Student: How does a nanobody grip a site where exposed hydrophobic side chains lie among polar backbone groups? The target is an ABM domain-containing protein from Burkholderiales.

Target sequence: MNAAQKPRVTDGHVVTVYFQVRSEHLDDFRQAILENAHASLTLEFGCLAFDVCEDVERQKFFLYELYTSARAFAEHLETTHFKAFDSMSSKWISDKTVTQYARLTSGVPAMQHEED

Starting nanobody: QVQLVESGGGLVQAGGSLRLSCAASGNLYNVRKVGWYRQTPGSQRELVATIARIGGRFAGNTNYVDSVKGRFTISGDNAKNTVYLQMSSLKPEDTAVYYCNLLGLDPGGREIVEYWGQGTQVTVSS

The predicted pose of the binder on its target:
Amino acid sequence: MNAAQKPRVTDGHVVTVYFQVRSEHLDDFRQAILENAHASLTLEFGCLAFDVCEDVERQKFFLYELYTSARAFAEHLETTHFKAFDSMSSKWISDKTVTQYARLTSGVPAMQHEED
Amino acid sequence: QVQLVESGGGLVQAGGSLRLSCAASGNLYNVRKVGWYRQTPGSQRELVATIARIGGRFAGNTNYVDSVKGRFTISGDNAKNTVYLQMSSLKPEDTAVYYCNLLGLDPGGREIVEYWGQGTQVTVSS
């Protein structure tokens, strides 16, 4: 197999988002975030995961987003679907926390301890 | 292990049509994106069209570079694990080597992996 068929491997870029949602807007927020998640997964080549989780008792949402790179996340922020969501959701939430991580894959070989 | 077989390139007159195929085989469990790219000599590889794969099935939403919108259509056949690029109203500037790209995670869900085909030549004569 020539070099064109060998896989290129990367670790990726993770983004987590927490939202506190105003209770009177919970249904609107839920619909909008799911639409944004679907658009992100289908329209952005660099978006590999977009999990939406809800804490129903506390009206909180947690997002786990996986991108091929920090650049792919920067491109996500420039999309029409993100900007529309961001604009609409700003009226429905009382708090938002965004955190970015360099993703580290597991895979310490059985011989890895020899590095010590 | 993933393998790609690209086909469907060739010589066609301007205004004509071609359909490119990218047949994928192997463990495709975590393949999440399929893209067509093209490259001319002296230029960087350009993303042309993309389709997402969700739950092992090709999604309906697609994306295209502006220069091909309305002329090219990307689609998938879930039973054959094959992605197509239907190219219509071809122009001389569409002449390039076209590459299929698969992007996803390894079967264990750890590493992001990306596979490239060997390319198929499309030549559009005026």

Tutor: It has to cover nonpolar surface while replacing the hydrogen bonds that buried polar groups lose with water. Every structure and binding effect here is computed rather than measured. Numbering runs sequentially along each chain, with no antibody scheme, and each trial makes one substitution in the working design, the best so far.

Student: Binder L103, in CDR3, rests against target F45, L48 and T68. What does L103S do?

Tutor: Predicted binding is far weaker, and no reliable complex emerges. Serine is probably too small and polar to cover this largely hydrophobic patch.

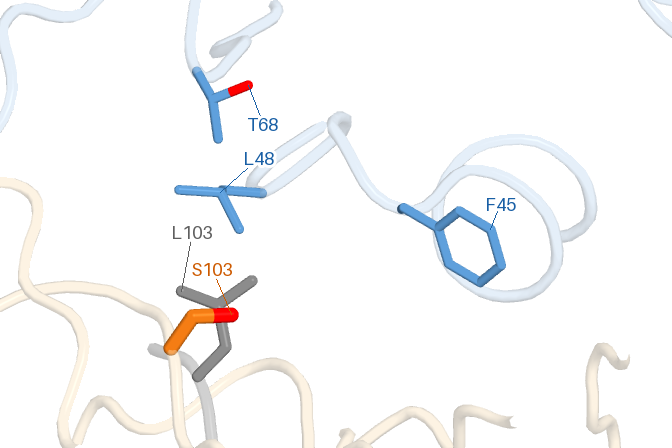
L103S beside target F45, L48 and T68, with the old side chain gray, the new one orange and target residues blue. Here and below, any dashes link polar atoms that lie close in one sampled model; some don't hold up in repeat predictions, and the text doesn't count them.

Student: What about N101Y, where the CDR3 asparagine only grazes target F45?

Tutor: It performs about the same in silico and is not kept. Tyrosine lies against F45, but contacts elsewhere disappear, including binder N63's hydrogen bond to the target L43 backbone. The gain and losses may cancel.

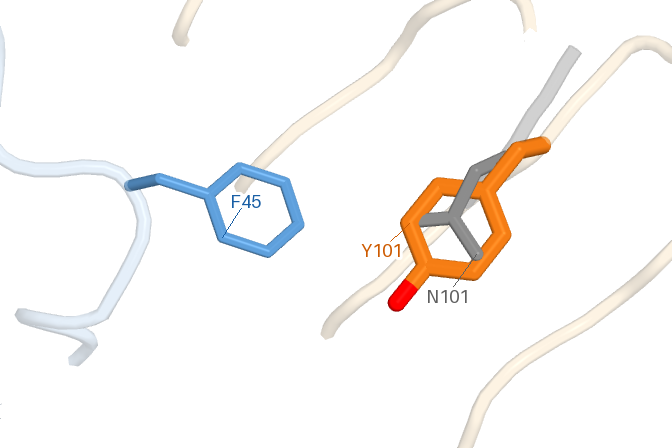
N101Y with target F45.

Student: G35 in CDR1 also just brushes target F45. How does G35Q fare?

Tutor: It outperforms the start in silico and becomes the working design. Glutamine itself hardly meets F45, but binder framework residues L47 and N63 now pack there, while binder L103 loses that contact. The benefit may therefore be indirect.

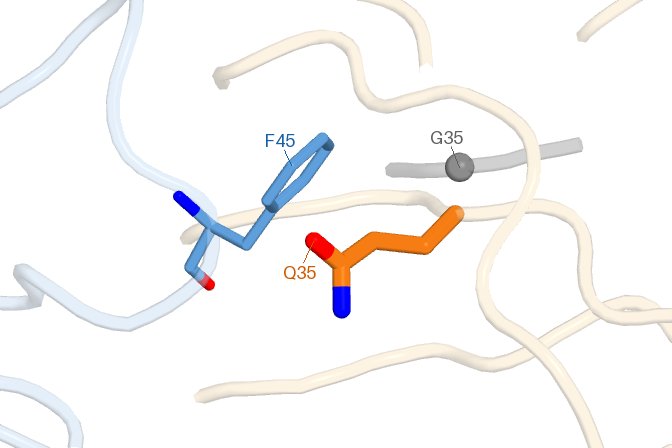
G35Q with target F45.

Student: And G109Q, at a CDR3 glycine in marginal contact with target R103?

Tutor: Predicted binding is essentially unchanged, so glycine stays. Q109 hydrogen-bonds to R103 through its own backbone, which suggests the added side chain contributes little.

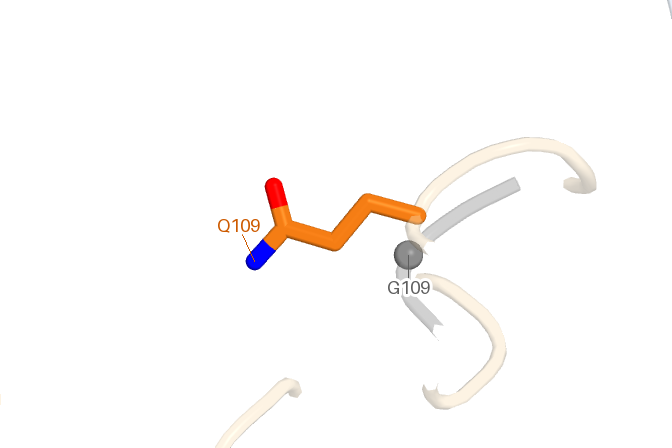
G109Q, with no target residue near enough to draw.

Student: E114 in CDR3 shares a backbone-to-backbone hydrogen bond with target R8. What happens with E114N?

Tutor: Predicted binding is stronger, and E114N joins G35Q. Asparagine has no lasting target contact. Binder I112, however, trades its backbone hydrogen bond with target T10 for one with D11, and also packs against D11. The loop may settle better this way, though the contacts give no direct explanation.

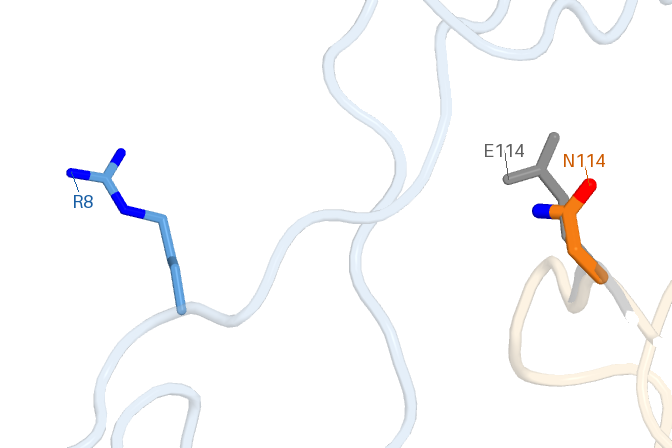
E114N with target R8.

Student: Binder E111 skims target D11, R103 and T105. What does E111P give?

Tutor: It underperforms badly in silico. Proline keeps the same faint contacts, and binder N61 even gains a hydrogen bond to target T42, so contacts do not explain the loss. Proline's restricted backbone and missing amide hydrogen may disturb CDR3.

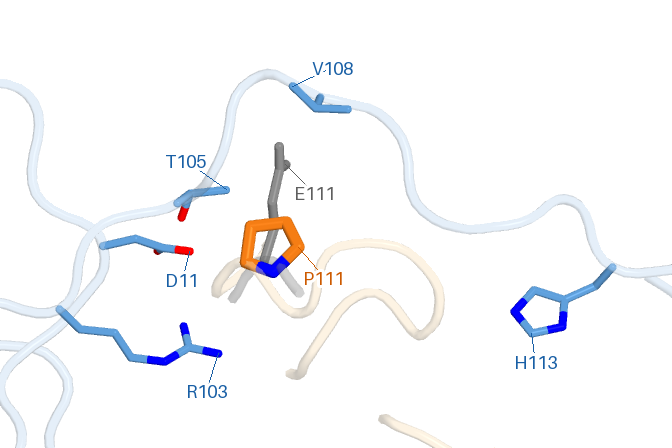
E111P near target D11, R103 and T105.

Student: In CDR2, I54 lightly touches target H38, L41 and T42. How about I54N?

Tutor: Predicted binding is much weaker. Asparagine finds no steady partner, and the nanobody shifts, rearranging contacts around target F45. Isoleucine may help position CDR2 beside the target helix despite touching it so little.

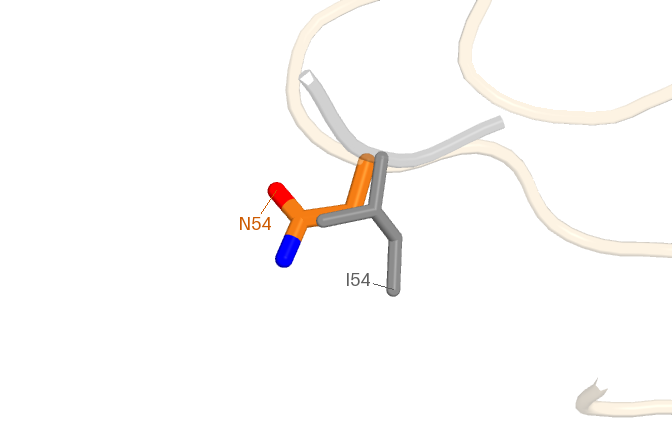
I54N, with the old binder overlaid on the new pose and no target residue near enough to draw.

Student: R32 in CDR1 hydrogen-bonds to the backbone of target L48. What follows from R32L?

Tutor: The variant falls far behind the working design in silico, with no dependable binding arrangement. Leucine's side chain cannot donate that hydrogen bond, which is a likely cause.

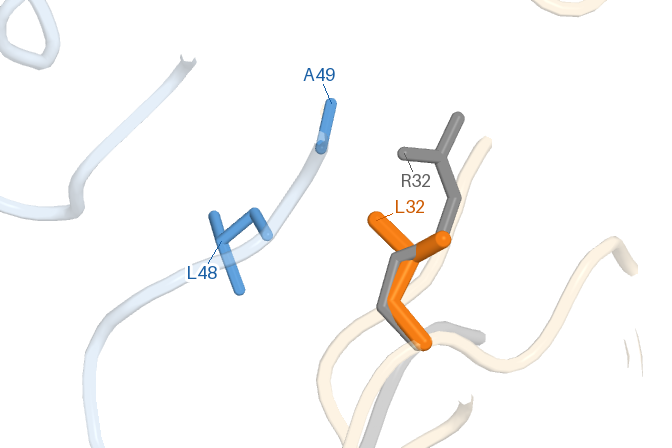
R32L overlaid on the earlier pose, with target L48 and A49.

Student: And R32M, replacing that same backbone-binding arginine?

Tutor: Again predicted binding is far weaker and the placement uncertain. Methionine is long and flexible but also lacks a donor, so the two trials suggest that arginine's polar, charged tip matters.

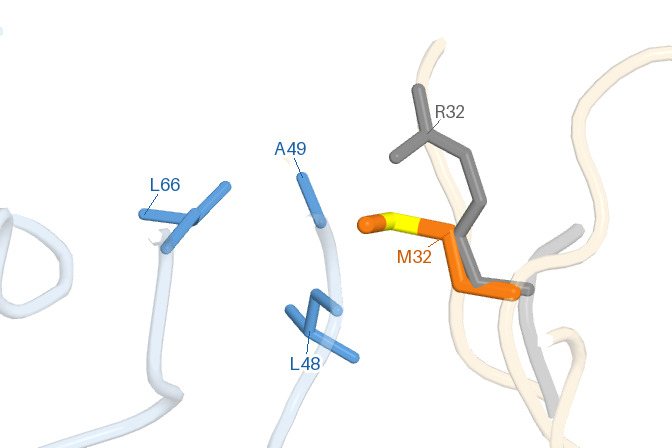
R32M overlaid on the earlier pose, with target L48, A49 and L66.

Student: A52 in CDR2 sits against target T42. What does A52H do?

Tutor: It underperforms by a wide margin in silico and yields no trustworthy complex. A rigid, polar ring may fit poorly against this end of the helix.

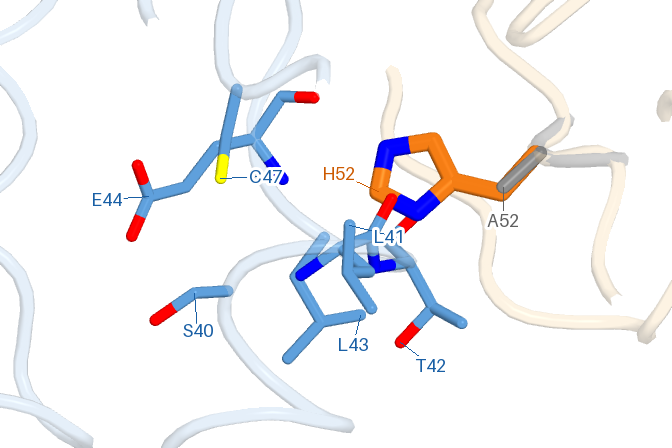
A52H overlaid on the earlier pose, with target residues including L41, T42 and L43.

Student: Binder I112 packs against target D11 and L48, and its backbone bonds to D11. What about I112S?

Tutor: Predicted binding is much weaker, with no reliable placement. Serine could still make the backbone bond, so the missing hydrophobic bulk is the likelier problem.

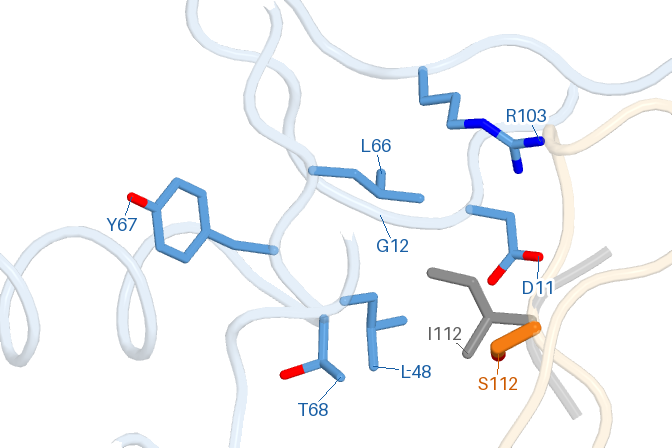
I112S overlaid on the earlier pose, with target residues including D11, L48 and T68.

Student: The working design still has A52 against target T42. How does A52L compare?

Tutor: It outperforms that design in silico and is carried forward with G35Q/E114N. Leucine reaches target L41 as well as T42, and the pose shifts. Binder Q35 and K33 gain hydrogen bonds to the target backbone at T42 and F45 respectively, and binder R32 packs against target L48, though K33 loses some packing. Compared with histidine, this suggests a larger side chain suits the spot if it is aliphatic and adaptable.

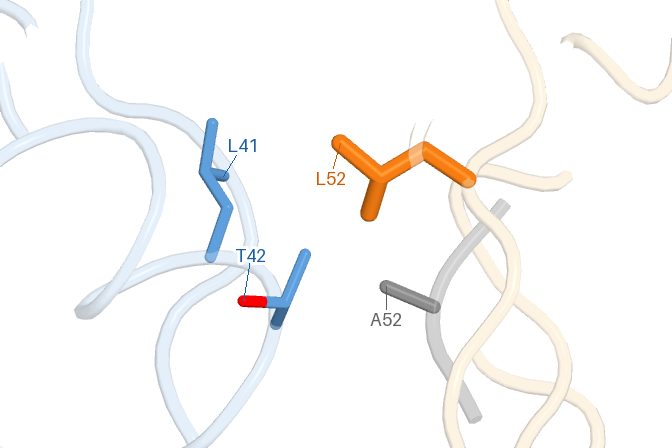
A52L with target L41 and T42.

Student: K33 in CDR1 now bonds to the backbone of target L41, E44, F45 and C47. What happens with K33H?

Tutor: Predicted binding is far weaker, and the nanobody cannot be placed with confidence. Lysine's ammonium group probably nests among carbonyl oxygens where the helix turns into a loop. Histidine, shorter and mostly neutral, would struggle to do that.

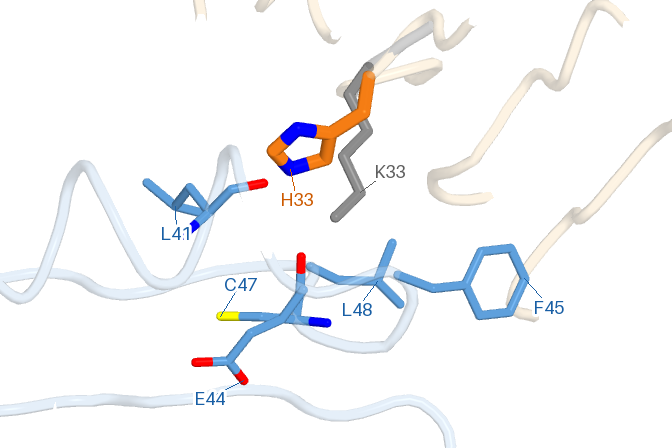
K33H overlaid on the earlier pose, with target L41, E44, F45, C47 and L48.

Student: Binder Q35 hydrogen-bonds to the target T42 backbone. What does Q35N change?

Tutor: It underperforms heavily in silico. Asparagine loses that bond and merely brushes target F45. It offers the same amide on a chain one carbon shorter, so reach appears to matter.

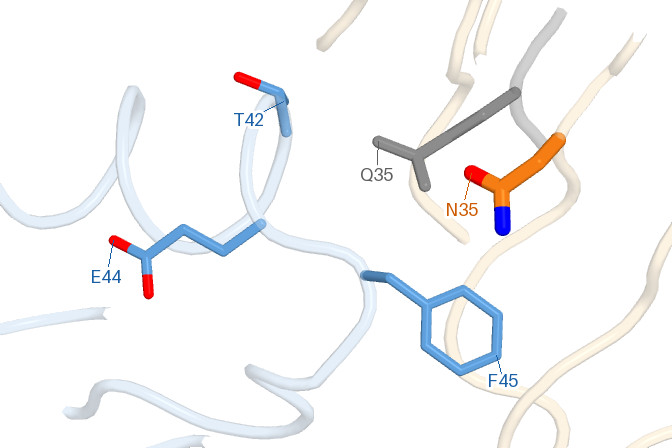
Q35N with target T42, E44 and F45.

Student: Binder L103 currently covers target F45, L48 and T68. How does L103Y fare?

Tutor: Predicted binding is about level, and leucine stays. Tyrosine covers the same residues, while binder W116 gains packing with target F45 and binder R32 loses its packing with target L48. Together with L103S, this points to a need for bulk and nonpolar surface, with some freedom in shape.

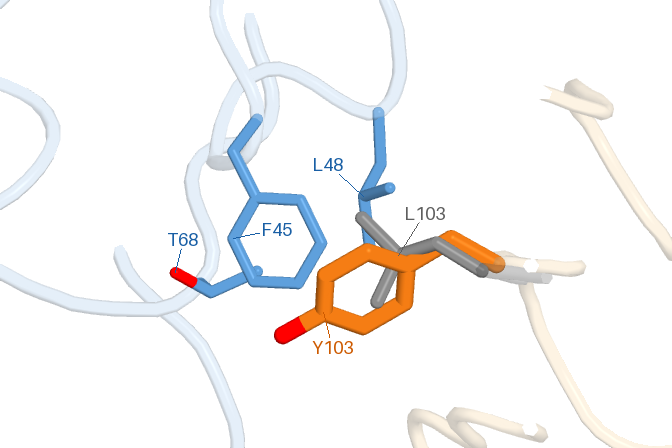
L103Y with target F45, L48 and T68.

Student: Its neighbour G104 has only glancing contact with target L48. What about G104Q?

Tutor: Predicted binding is much weaker. Glutamine makes no stable contact, the pose moves, and binder R32 and L103 lose packing with target L48 and T68 respectively. Glycine's small size or backbone freedom may be what lets CDR3 sit properly.

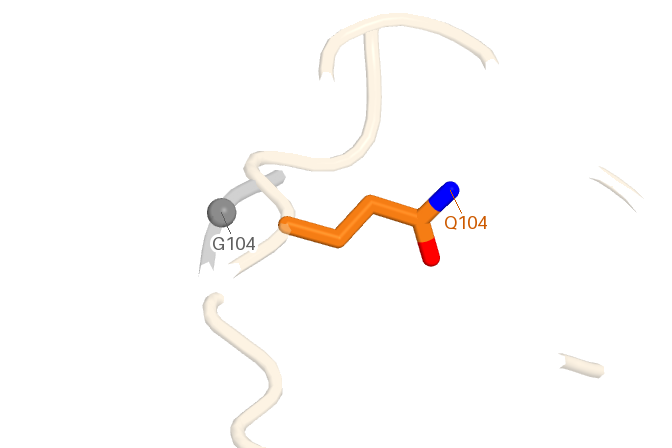
G104Q, with the old binder overlaid on the new pose and no target residue near enough to draw.

Student: Which design comes out best overall?

Tutor: G35Q/A52L/E114N, with a confidently modelled interface and predicted binding far stronger than at the start.

Final sequence: QVQLVESGGGLVQAGGSLRLSCAASGNLYNVRKVQWYRQTPGSQRELVATILRIGGRFAGNTNYVDSVKGRFTISGDNAKNTVYLQMSSLKPEDTAVYYCNLLGLDPGGREIVNYWGQGTQVTVSS

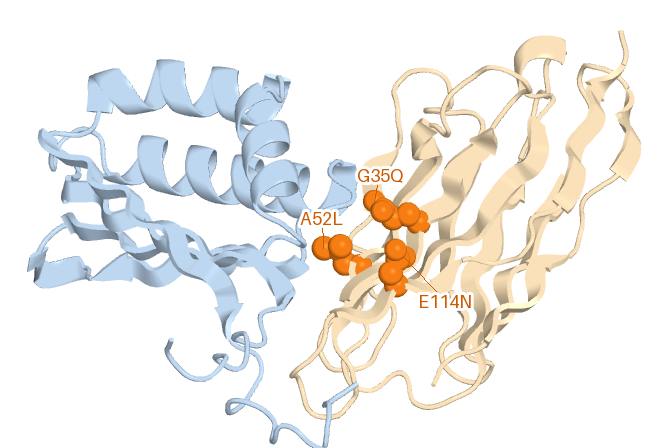
The whole final complex, with the target pale blue, the binder pale orange and the G35Q/A52L/E114N side chains as orange spheres.

Student: So what does this target want from a binder?

Tutor: The predictions favor long hydrogen-bond donors in CDR1, namely R32, K33 and Q35, reaching the target backbone from L41 to L48. Around them they favor hydrophobic cover: leucine at binder position 52 against target L41 and T42, leucine or tyrosine at 103 over target F45, L48 and T68, and isoleucine at 112 beside target L48. Asparagine is preferred to glutamate at binder position 114, apparently for indirect reasons.

They argue against shortening or removing those donors, and against serine at binder positions 103 or 112 or histidine at 52. Sparse contact is also no guarantee that a position is free to change, since I54N, G104Q and E111P each weaken predicted binding sharply.